Engineer: Which surface does the binder cover on this target, an ester cyclase from a Chloroflexota bacterium? Here are the starting sequences.

Target: MGDARAVVEEKVRLRNADDREGSAALFDERCELEGPGGLKFTGPDGWREMFDLWRAAFPDNALRNVVIRGAGDLCVEEARFVATHTGTLHTPTRVIPPTGSEVDLRYSIVHTVENGRITSFHLYFDQAEMLMQLGLMPLPAAAS

Binder: LSKAEIFYIIMEFLRSLQAMEKAYKKIEKSKDGKEGSKMYDDMRRSYKRAARRAQALLEALLQ

Backbone model:
């Protein structure tokens, strides 16, 4: 499969269907997955760890308003991560007990895709915005 | 969260926006221009908003 967009569209569909194993199968064995706060994982097992990390903290999470655009092997996914923080969030730098807060976080993921498999995955979101929505940082008056 | 941790979080995000921009520019160049340009413009708006928030947070921390 040479269409990077189609692979990423399928990943998002499976992710939103809570299909952990189906989505993990789309990752190359050596794929590096990176994200804010030192998140770093490798391959299908790494995707399972990331999947589990978000599901544990946000069992009701959903990816909404998904936009996916590709250019050759490159594919960018944008969406809103919408959820309630009812479980413990384990990050490399801290453990955040449930706050009960709702989150609505815009994110981007830059992928590369080769031979129908995702070969790199870099998640971007505003970690300060997440912490502010969780009630763990003050909201600045000038944020708009 | 300490002031140092907040500063690091803000700076990490601002630095990562450059990597995002590179990917979005490739999208812009590879499409009919219109779709890629819209996605890039949306990213730029998000970047401006994030930068203003970061500035406000830093100002609040310095008080």
């Amino acid at each position: 499969m040479g269409d990077a967009r189609a692979v990423v569209e399928e990943k998002v569909r499976l992710r939103n269907a809570d299909d952990r194993e189906g989505s993990a199968a789309l990752f190359d064995e050596r794929c590096e997955l990176e994200g804010p706060g030192g998140l770093k994982f490798t391959g299908p097992d790494g995707w399972r760890e990331m999947f589990d990390l978000w599901r544990a903290a946000f069992p009701d999470n959903a990816l909404r308003n998904v936009v996916i655009r590709g250019a050759g092997d490159l594919c960018v996914e944008e969406a809103r991560f919408v959820a309630t923080h009812t479980g413990t969030l384990h990050t490399p730098t801290r453990v955040i007990p449930p706050t009960g807060s709702e989150v609505d976080l815009r994110y981007s993921i830059v992928h590369t895709v080769e031979n129908g498999r995702i070969t790199s995955f870099h998640l971007y979101f505003d970690q300060a915005e997440m912490l502010m929505q969780l009630g763990l940082m003050p909201l600045p008056a000038a944020a708009s | 969260l300490s002031k140092a941790e907040i500063f690091y979080i803000i700076m990490e995000f601002l630095r990562s926006l450059q990597a995002m921009e590179k990917a979005y520019k490739k999208i812009e160049k590879s499409k009919d221009g219109k779709e890629g340009s819209k996605m890039y413009d949306d990213m730029r708006r998000s970047y401006k908003r994030a930068a203003r928030r970061a500035q406000a947070l830093l100002e609040a921390l310095l008080q």

Analyst: It covers a sheet of strands and the neighbouring loops and helix. The binder's long first helix runs from target M137, past Y124, to V76 and R69, with the later helices alongside. All structures and gains or losses in binding here are computed, not measured.

Engineer: The first trial is E12V, in the binder's first helix. What happens?

Analyst: The modelled interface deteriorates sharply. E12 hydrogen-bonds to the backbone of target G37, in a loop. Valine is shorter, has no polar tip and only grazes G37, so the lost bond is a likely cause. The starting design remains the template, the design each change is made on and compared with.

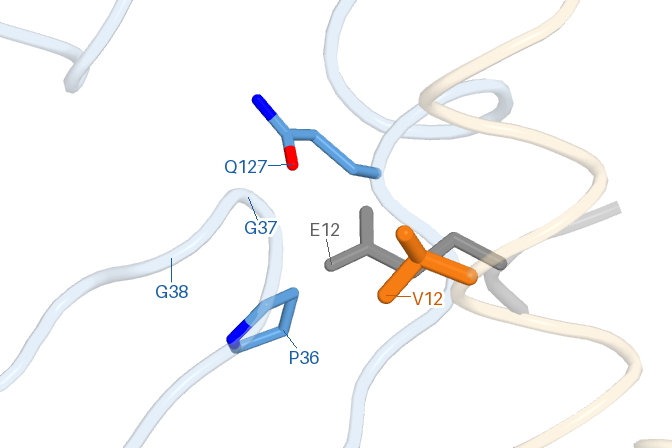
E12V near target P36, G37, G38 and Q127, with the old side chain gray, the new one orange and target residues blue. The close-ups each come from a single predicted structure, whose polar contacts are dashed; the text goes by what most predictions agree on, which may be fewer bonds.

Engineer: What about I27W, further along that helix?

Analyst: Predicted affinity decreases greatly. I27 rests against target R69, G70 and V76. With tryptophan the binder has no reliable placement, so its new contacts are unknown, but the large ring may not fit where isoleucine does.

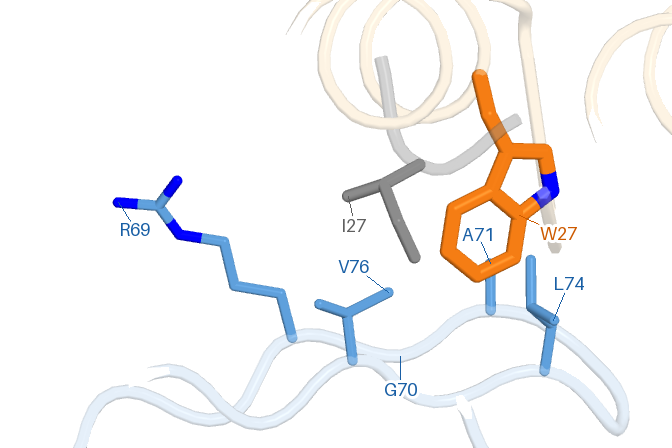
I27W with target R69, G70, A71, L74 and V76.

Engineer: And A19N, midway along the helix?

Analyst: That is a poorer predicted binder. A19 lies against target Y124, whereas asparagine hardly meets it. A small nonpolar group may suit the aromatic ring better than an amide that needs hydrogen-bond partners.

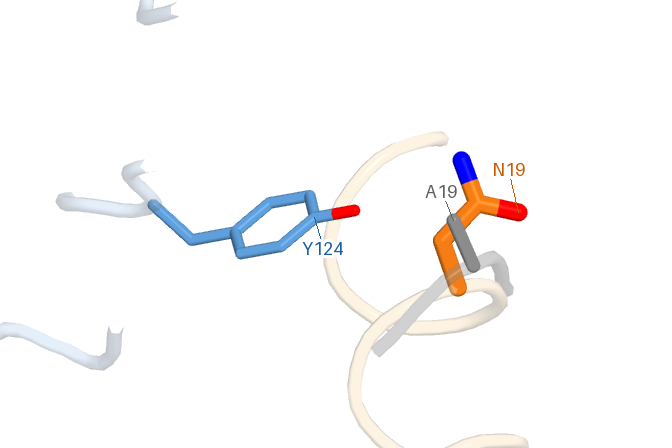
A19N beside target Y124.

Engineer: How does Y40W fare, in the loop before the binder's third helix?

Analyst: The modelled interface improves, and this becomes the template. Neither aromatic residue holds a steady contact with the target. Elsewhere, binder S30 and D32 gain hydrogen bonds to the backbone of target G70. The larger ring may settle this part of the binder, an indirect effect that I can only infer.

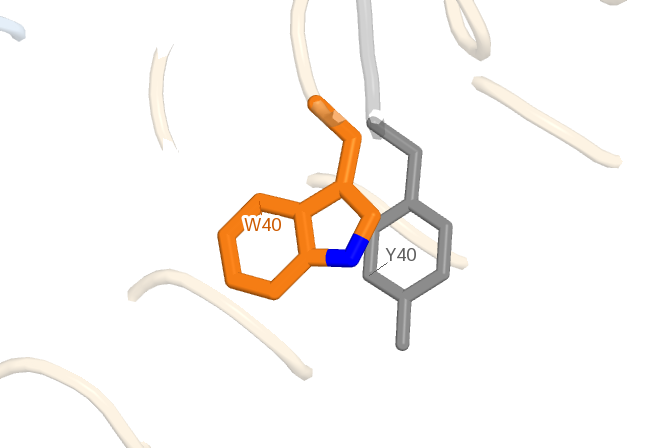
Y40W, with no target residue near enough to draw.

Engineer: With W40 in place, what does Y24L do in the first helix?

Analyst: It gives a much poorer predicted binder, with no dependable pose. Y24 lies against target V76 and E78 and hydrogen-bonds to E78 and S108. Leucine keeps the hydrophobic character but lacks the ring's reach and the hydroxyl, which this partly polar patch probably needs.

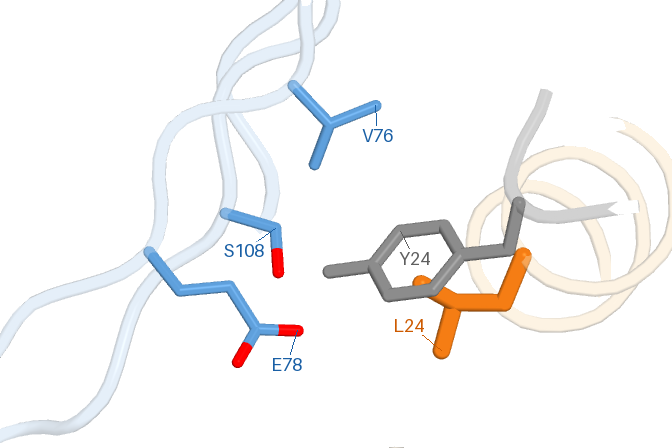
Y24L near target V76, E78 and S108, with the variant laid onto the earlier design's pose.

Engineer: What comes of M39A, in the loop beside W40?

Analyst: Predicted affinity decreases. M39 spreads across target V67, R69, V76 and E78, while alanine only brushes V67. Binder S37 and W40 pick up contacts with target R69, but these apparently do not replace the long side chain.

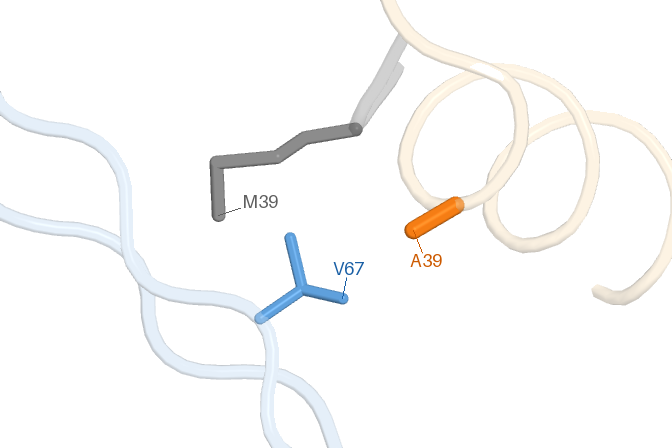
M39A near target V67, with the old binder laid onto the new pose.

Engineer: And M39W at the same position?

Analyst: Here too the modelled interface deteriorates. Tryptophan keeps the contacts with target V67 and E78 but gives up R69 and V76. Since both a smaller and a larger residue do worse, methionine's flexible reach seems to matter more than bulk. The template keeps M39.

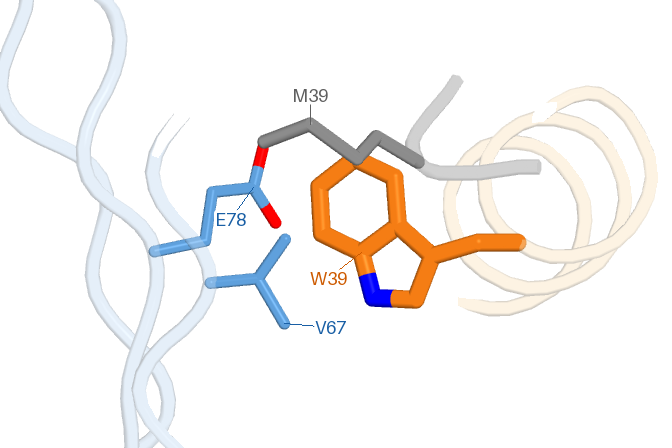
M39W with target V67 and E78, the old binder laid onto the new pose.

Engineer: What does R53H do in the third helix?

Analyst: Predicted affinity decreases steeply. R53 forms a salt bridge with target E129 and leans on M132. Histidine, shorter and mostly uncharged, only skims those residues and the nearby D126 and A143. This acidic patch appears to favor a long, positive side chain.

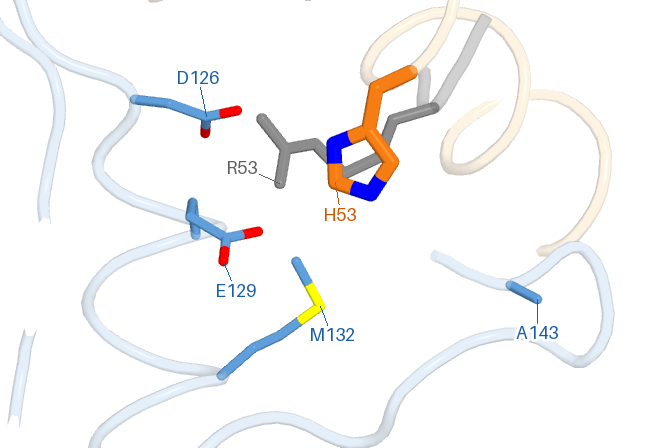
R53H near target D126, E129, M132 and A143, with the old binder laid onto the new pose.

Engineer: Back in the first helix, how does M20L compare?

Analyst: It is a far better predicted binder and becomes the template, carrying W40 with it. Both methionine and leucine sit against target S108 and Y124, so the partners alone do not explain the gain. Leucine is branched and less flexible, and may fit more snugly. Elsewhere, the backbone of binder W40 gains a hydrogen bond to target E78, and binder M43 now meets target Y124.

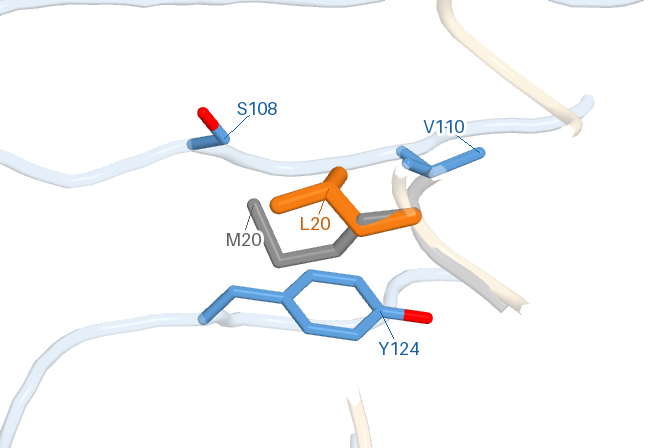
M20L with target S108, V110 and Y124.

Engineer: On that template, what about A54R in the third helix?

Analyst: The modelled interface deteriorates. A54 has no lasting target contact, while arginine reaches target A128 and M132 and forms salt bridges with D126 and E129. However, binder I10 loses target A128, Y24 its packing on target S108, and M39 its contact with target V76. Accommodating the arginine may cost more than its salt bridges return.

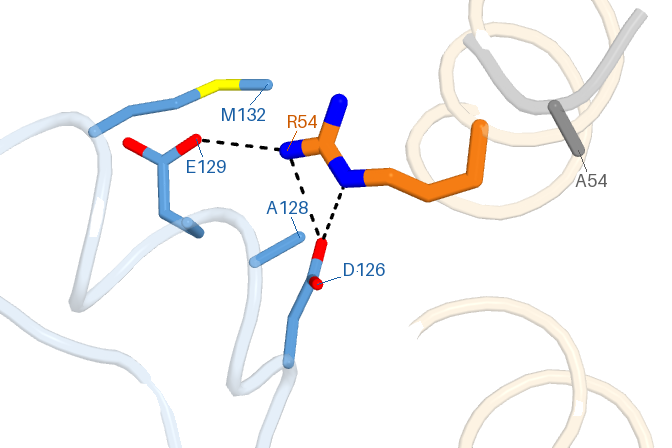
A54R with target D126, A128, E129 and M132.

Engineer: What follows from S37E, in the loop after the second helix?

Analyst: A large decrease in predicted affinity. Neither serine nor glutamate keeps a target contact, so there is no direct explanation. Nearby, binder M39 leaves target V76 and the W40 backbone loses its bond to target E78, suggesting that the longer, charged residue disturbs the loop.

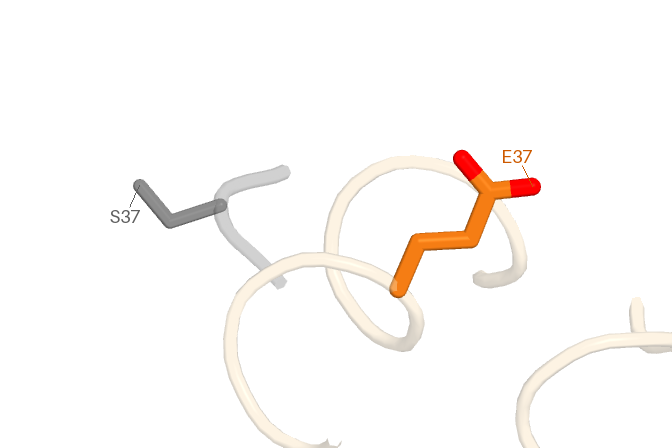
S37E, with the old binder laid onto the new pose and no target residue within drawing range.

Engineer: Returning to binder position 19, how does A19E do?

Analyst: It is a much poorer predicted binder. In this template alanine only grazes target Y124, as does glutamate, so that contact says little. Losses appear elsewhere, including binder W40 with target E78 and binder D42 with target R106. Taken with A19N, this suggests that larger polar groups are unwelcome at the edge of the ring.

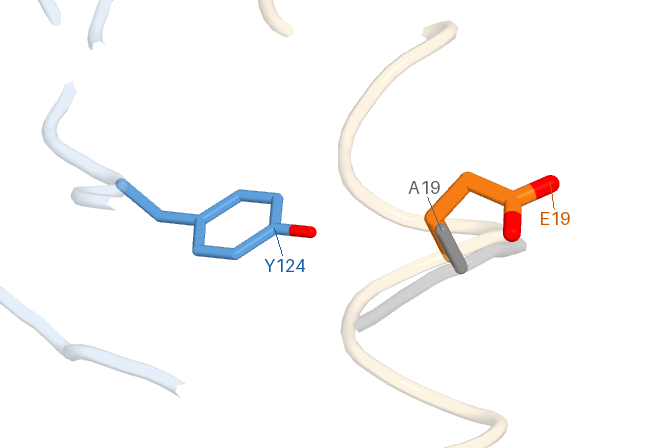
A19E beside target Y124.

Engineer: And M43N, early in the third helix?

Analyst: The modelled interface deteriorates badly. M43 lies across target R106, Y107, S108 and Y124. Asparagine hydrogen-bonds to target E78 and R106 instead and leaves the rest of that patch. The new bonds probably cannot repay the lost packing, especially as polar groups must shed water to form them.

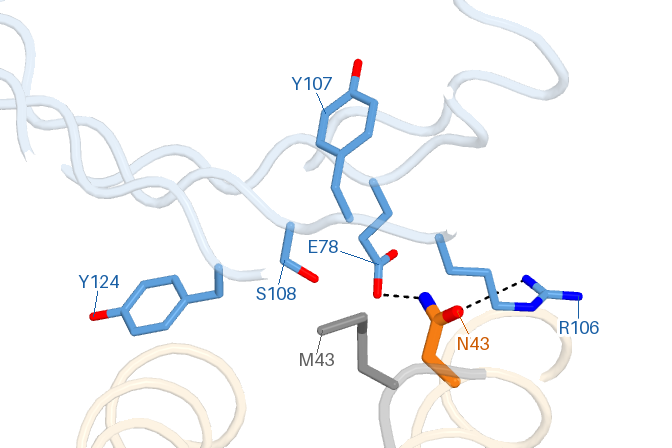
M43N with target E78, R106, Y107, S108 and Y124.

Engineer: What is the effect of S16G in the first helix?

Analyst: Predicted affinity decreases. S16 sits against target Y124, which glycine scarcely reaches, and binder M43 loses that ring too. Glycine also tends to loosen helices, so both packing and rigidity may suffer.

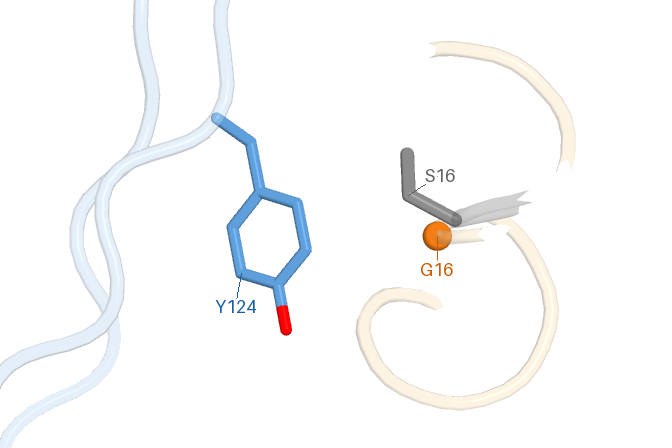
S16G beside target Y124.

Engineer: How about E35S, in the second helix?

Analyst: The result is a far poorer predicted binder. E35 only brushes target R5, and serine makes no stable contact, a small difference for so large an effect. Binder D32 also stops packing against R5. Negative charge near this arginine may help hold the region in place, though that is uncertain.

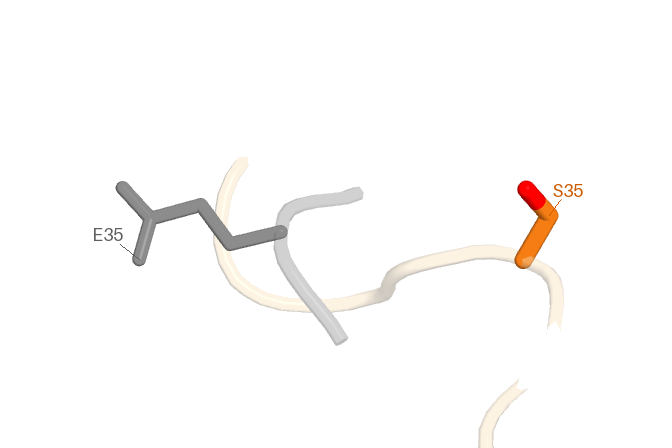
E35S, with the old binder laid onto the new pose and no target residue close enough to show.

Engineer: What happens with A23K in the first helix?

Analyst: The modelled interface deteriorates greatly. A23 sits against target V110. Lysine keeps that contact and adds hydrogen bonds to target H122 and Y124, but the binder shifts, and its L20 and Y24 both lose their packing on target S108. A small residue here probably lets the helix lie close to the sheet.

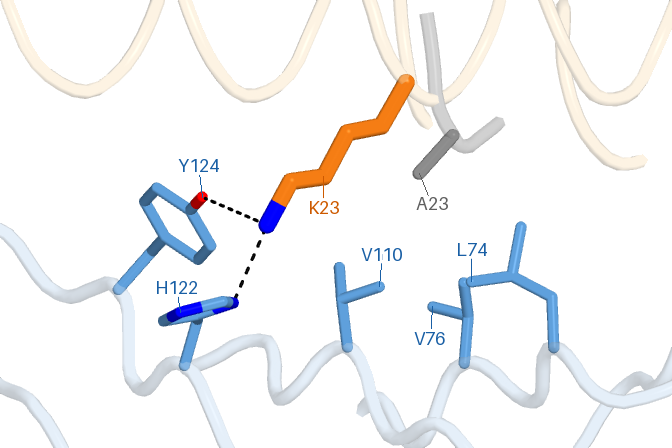
A23K with target L74, V76, V110, H122 and Y124.

Engineer: Which design comes out best overall?

Analyst: The template carrying Y40W and M20L. It is a far better predicted binder than the start, and its modelled interface is a confident one.

Final binder: LSKAEIFYIIMEFLRSLQALEKAYKKIEKSKDGKEGSKMWDDMRRSYKRAARRAQALLEALLQ

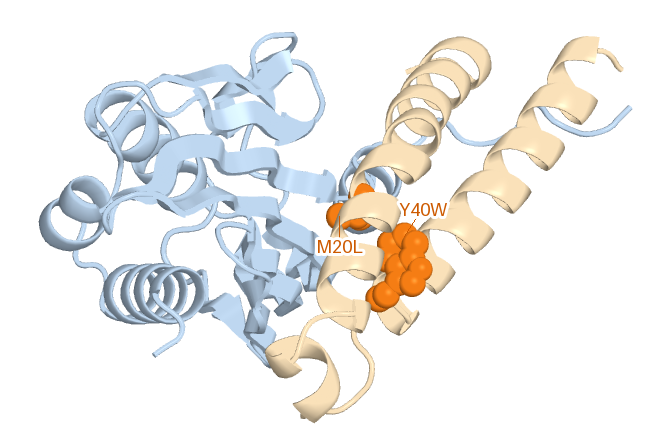
The whole final complex, with the target pale blue, the binder pale orange and side chains that differ from the start as orange spheres.

Engineer: So what does this target want from a binder?

Analyst: The predictions favor close packing over the target's sheet, from binder L20 and M43 at S108 and Y124, flexible M39 across V67, R69 and V76, and I27 beside G70. They favor small side chains at binder positions 16, 19 and 23, though not glycine at 16, and tryptophan over tyrosine at 40. Binder I6, I9, I10 and F13 cover the target from F125 to M137, but their roles are untested.

The favored polar contacts are binder Y24 with target E78 and S108, binder E12 with the backbone of target G37, and binder R53 with target E129. Binder S37 and E35 are worth keeping despite little direct contact. The predictions argue against tryptophan at binder 27 or 39, larger polar residues at 19, and new polar contacts that displace existing packing, as with A23K, M43N and A54R.